The target is NADH-quinone oxidoreductase subunit NuoE from Methanobacteriales.

Target sequence: MKVLNKILSRYSGKKSDLVPLLQEIQSEYGYLSEELMKEVSHFTNVPESEIYGVATFYTQFRFIPKGKKHISVCTGTACHVTGAQQIIEGMERHLNIKEGETTPDEEYSLESVGCLGCCALAPAAMVNDEIKSKLSLRNIKKLFKGYKPPESSK

Starting minibinder: GPLEAYRRRISVFMRMAKPSKDPESPEHLKNLMLDTLKGISVEDGIRIMEEAYREWEERFKEKKNKRFLVSLKVAEDVLKELRALL

All structures and binding effects described here are computational predictions, not measurements.

## Trial 1: R15→W + L32→H

The double mutant R15→W + L32→H ranks lower than the starting design. Originally, R15 on binder helix 1 lies against target E101, and L32 on helix 2 against target E48, S49 and Y52. The mutant cannot be placed reliably on the target, so its contacts offer no explanation, and either mutation could be responsible.

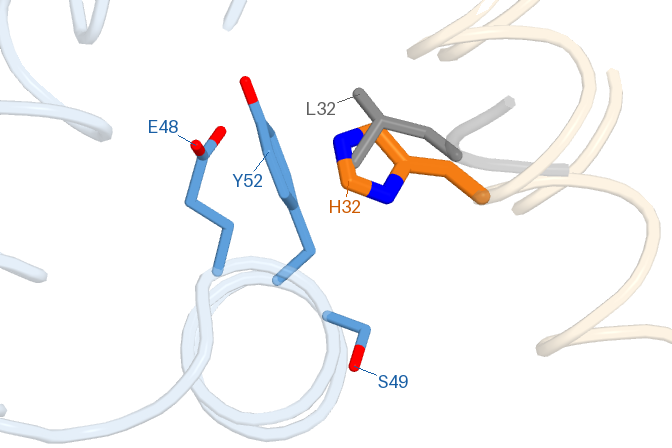
L32→H beside target E48, S49 and Y52, with the old side chain gray, the new one orange and target residues blue. In every panel, a dashed line is a polar contact in that particular model; only those that persist from model to model count as bonds in the text.

## Trial 2: P19→Q

P19→Q, in helix 1, is predicted to be strongly beneficial. Proline makes no lasting contact, whereas glutamine reaches target loop residue I64. Binder H28 also gains a hydrogen bond to target E34, and binder R9 meets target T56, although the salt bridge from binder K18 to target E106 is lost. Replacing a rigid, helix-disrupting residue may let the whole face settle more favorably. The mutation is kept.

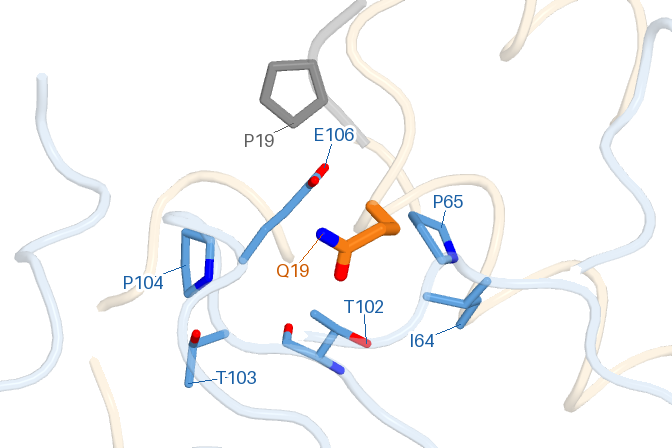
P19→Q, with the old binder superimposed on the new pose, near target I64, P65, T102, T103, P104 and E106.

## Trial 3: K63→V

With K63→V in helix 3, the variant ranks level with the best design so far and is not adopted. Valine preserves lysine's packing against target N96 and adds K98, while binder H28 loses its hold on target E34. These changes may offset each other, or simply matter little.

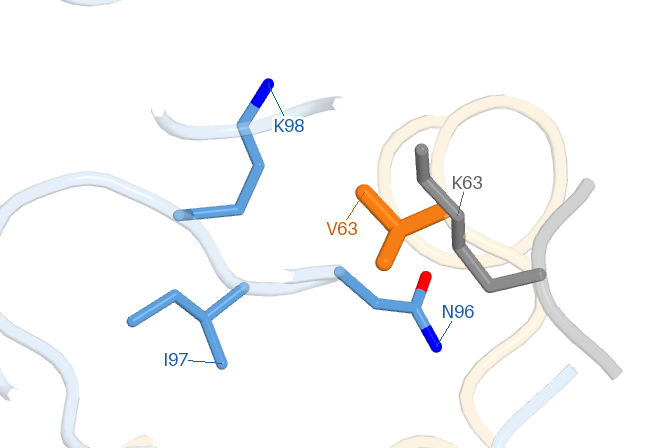
K63→V beside target N96, I97 and K98.

## Trial 4: N65→W

The loop mutation N65→W is predicted to be neutral and is set aside. Asparagine only grazes target P104 and S152. The larger indole rests against target N96 and S152, but binder K63 loses its own packing on N96, suggesting an exchange of contacts with little net gain.

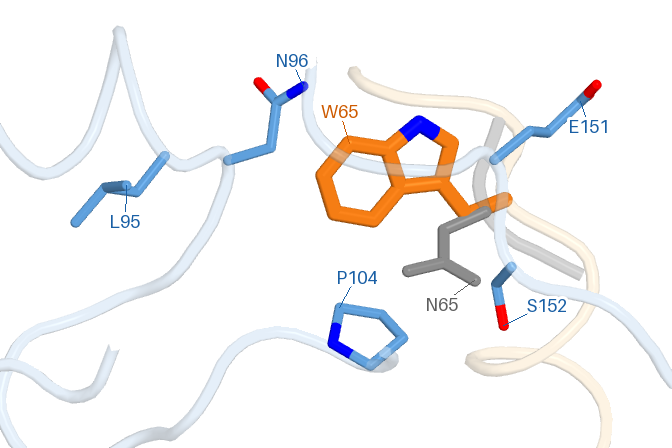
N65→W among target L95, N96, P104, E151 and S152.

## Trial 5: L32→Y

L32→Y ranks far lower than the best design so far. Tyrosine keeps leucine's partners on a target helix, E48, S49 and Y52, and even adds a hydrogen bond to E48. Binder helix 1, however, rearranges its contacts: R8 and R9 gain hydrogen bonds to the target backbone, while R9, V12 and M16 lose packing against target G53, T56 and E34, respectively. The ring is probably too large to fit without disturbing its neighbors.

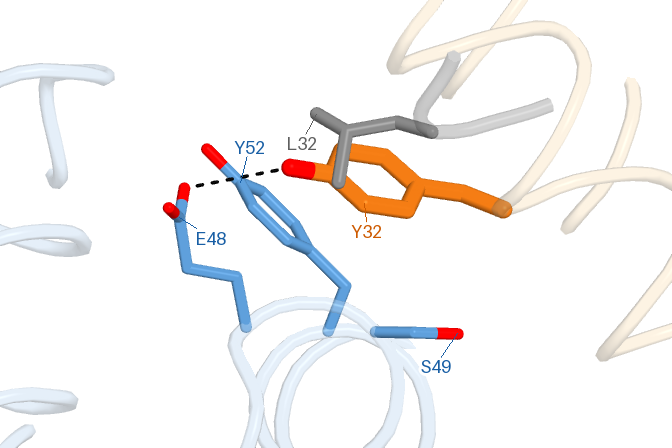
L32→Y with target E48, S49 and Y52.

## Trial 6: S25→H

In helix 2, S25→H is predicted to be deleterious. Serine's hydroxyl forms a hydrogen bond with target E34, whereas histidine merely leans on that residue. Binder H28 also loses contact with E34, and binder R9 with target T56. A small hydrogen-bond donor appears to suit this carboxylate better than a bulky ring.

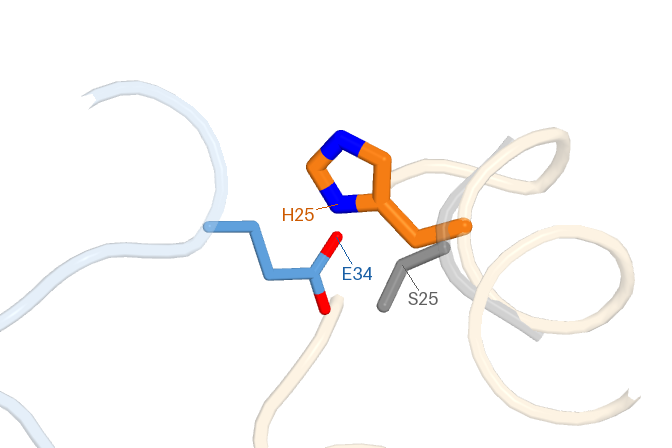
S25→H next to target E34.

## Trial 7: F60→Y + K64→G

Together, F60→Y + K64→G rank higher, and both are carried forward. On binder helix 3, tyrosine brushes target K154, where phenylalanine has no persistent partner. In the following loop, glycine skims target S152 just as lysine does. The clearer change is a new hydrogen bond from the backbone of binder K63 to target N96. Glycine's conformational freedom may permit it, but neither mutation is tested alone.

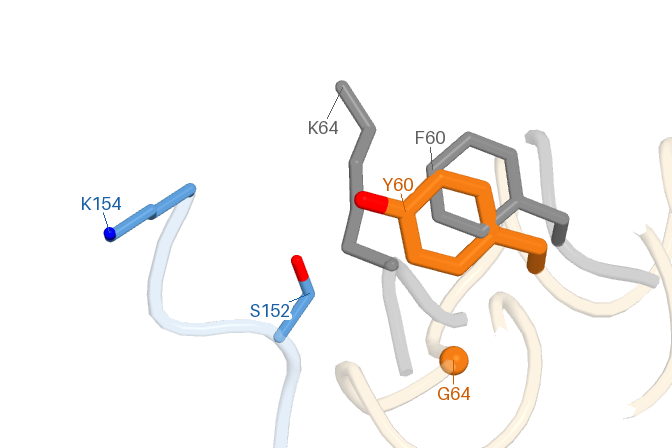
F60→Y + K64→G near target S152 and K154.

## Trial 8: K66→A

K66→A, in helix 4, leaves the ranking essentially unchanged and is not retained. Lysine makes only glancing contact with target S152 and S153, and alanine with S153. The long, charged side chain seems to contribute little here, near the target's C-terminus.

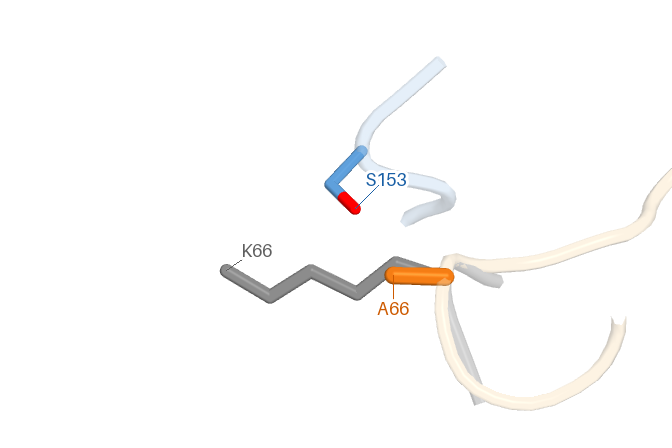
K66→A beside target S153.

## Trial 9: R9→F + F13→S

The helix 1 pair R9→F + F13→S is predicted to be strongly deleterious. Binder position 9 gives up target G53 and T56 for Y52, while serine at 13 loses phenylalanine's contact with Y52 and finds no substitute. Binder M16 also parts from target I64. Loss of the original aromatic pairing is a plausible cause, though the two mutations cannot be separated.

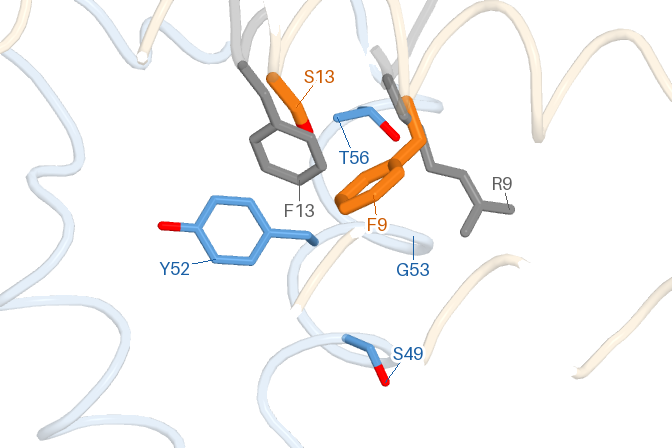
R9→F + F13→S with target S49, Y52, G53 and T56.

## Trial 10: R9→N

R9→N ranks about equal to the best design so far, which stays in place. The shorter asparagine no longer reaches target G53, but remains against T56 and forms a hydrogen bond with it. Binder R8 adds another to the backbone of target T56. Arginine's length and charge thus seem dispensable when T56 stays engaged.

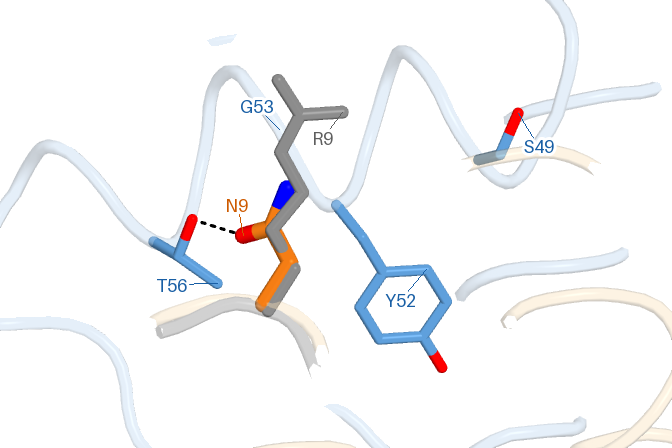
R9→N with target S49, Y52, G53 and T56.

## Trial 11: R67→L

The predicted effect of R67→L, in helix 4, is neutral, so arginine stays. Leucine turns a marginal contact with target P104 into nonpolar packing, a reasonable match for a proline ring. Any benefit may be small, or canceled as binder H28 stops packing against target E34.

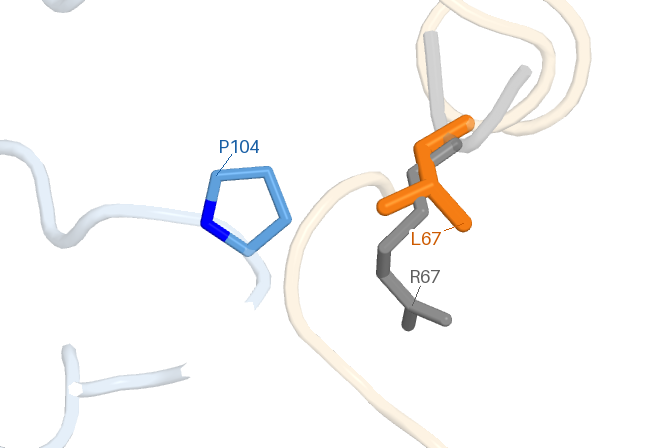
R67→L beside target P104.

## Trial 12: S25→N + R67→I

Combining S25→N + R67→I gives a variant that ranks far lower. Isoleucine meets target P104 much as leucine does, and asparagine preserves serine's hydrogen bond to target E34. Yet binder H28 and L29 both lose their packing on E34, and binder M16 leaves target I64. The larger amide may hold helix 2 away from the target, although an effect of isoleucine cannot be excluded.

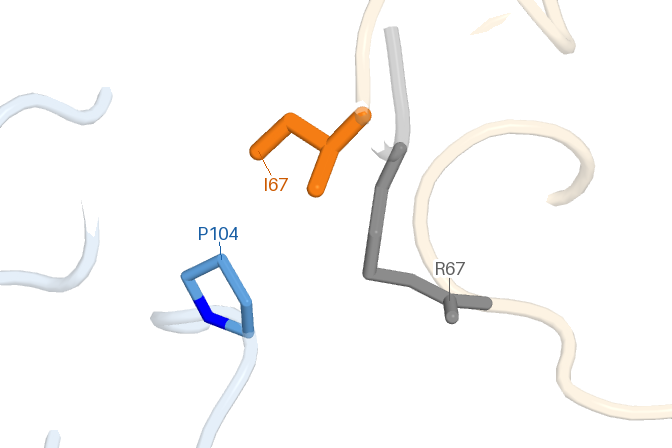
R67→I beside target P104.

## Trial 13: Q19→K + S25→N

Q19→K + S25→N is predicted to be highly deleterious. In the best design so far, binder Q19 nestles among target I64, P65 and T102 and forms a hydrogen bond with the T103 backbone. Lysine offers only a bond to the backbone of target T102. Binder N25 retains the bond to target E34, but binder R15, M16 and H28 lose packing. Glutamine's fit between the loops probably matters, though S25→N, common to this trial and the previous one, is also suspect.

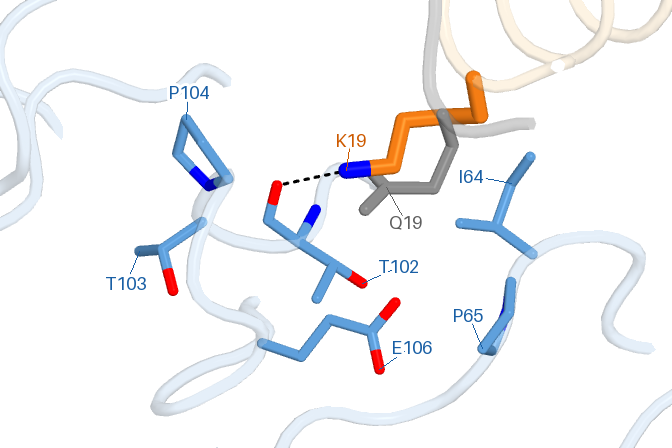
Q19→K among target I64, P65, T102, T103, P104 and E106.

## Trial 14: F68→Y

F68→Y, in helix 4, ranks higher and is adopted. Phenylalanine has no stable target contact, whereas tyrosine lies against target E101 and forms a hydrogen bond with it. The added hydroxyl plausibly explains the gain by giving the carboxylate a donor. Binder K18 replaces R15 against target E101, and binder R8 and K21 bond to the backbones of target T56 and P104, respectively, while binder M16 loses target I64.

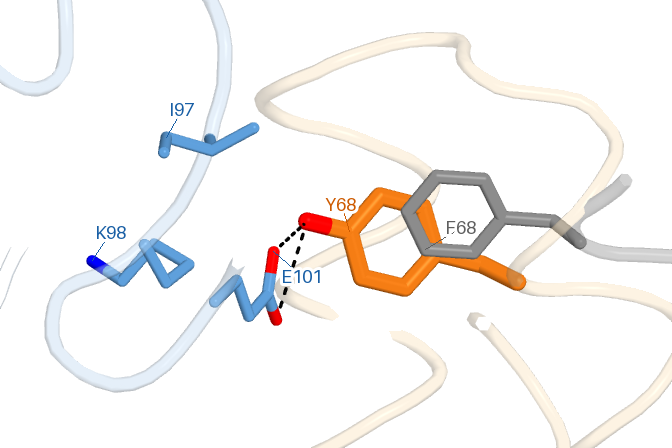
F68→Y near target I97, K98 and E101.

## Trial 15: F13→Y + R59→K

The variant carrying F13→Y + R59→K ranks lower than the best design so far. Tyrosine still rests against target Y52, and lysine, on binder helix 3, reproduces arginine's packing on target K98 and salt bridge with E101. The contacts do not account for the decline or show which mutation causes it.

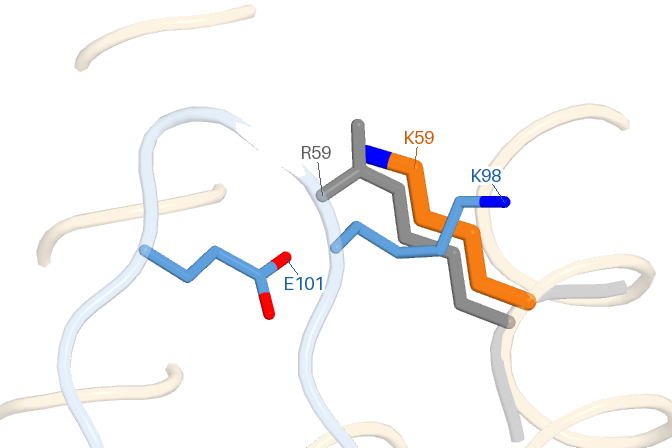
R59→K with target K98 and E101.

## Trial 16: H28→E + K63→H

For H28→E + K63→H, the predicted effect is strongly deleterious. On binder helix 2, H28 forms hydrogen bonds with target E34 and E48. Glutamate loses both and, despite a salt bridge with target K38, places a negative charge close to E34. Binder H63 gains a hydrogen bond to target N96 but loses lysine's bond to the target E92 backbone and its packing on K98. Repulsion at position 28 is a likely contributor, though it is not isolated.

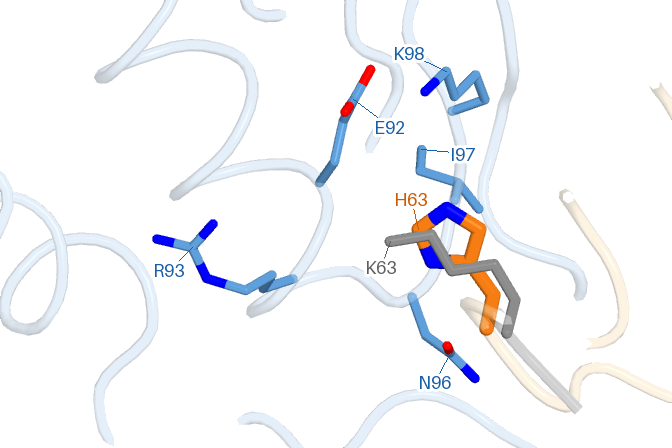
K63→H among target E92, R93, N96, I97 and K98.

## What the target favors

The best design overall is that of trial 14, which carries P19→Q + F60→Y + K64→G + F68→Y. It ranks far higher than the start, and its interface is predicted with confidence.

Final sequence: GPLEAYRRRISVFMRMAKQSKDPESPEHLKNLMLDTLKGISVEDGIRIMEEAYREWEERYKEKGNKRYLVSLKVAEDVLKELRALL

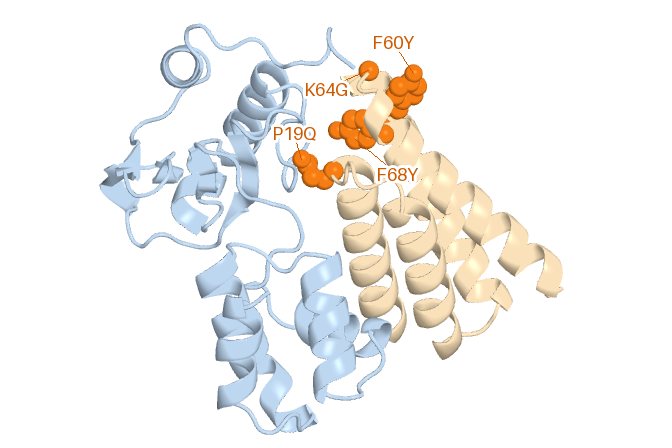
The final complex, with the target pale blue, the binder pale orange and side chains that differ from the start as orange spheres.

The predictions favor a nonpolar center, with binder V12, F13, M16 and L32 covering the surface around target Y52, T56 and F63. Glutamine is much preferred to proline at binder position 19, where it fits against target I64, P65 and T102.

Around this center, the target's acidic residues are best met by hydrogen-bond donors and positive charges. Target E34 takes the binder's small S25 and its H28, which also reaches target E48. Target E101 takes the hydroxyl of binder Y68 and the charges of K18 and R59. Binder Y60 and G64 are favored as a pair, with the binder K63 backbone bonded to target N96. The single mutations at binder positions 9, 63, 65, 66 and 67 make little difference.

The predictions argue against extra bulk at binder positions 25 and 32. Less certainly, since the evidence comes from paired mutations, they also disfavor removing the ring at 13, placing lysine at 19 or putting an acid at 28. An added hydrogen bond is not expected to strengthen binding if it costs the surrounding packing.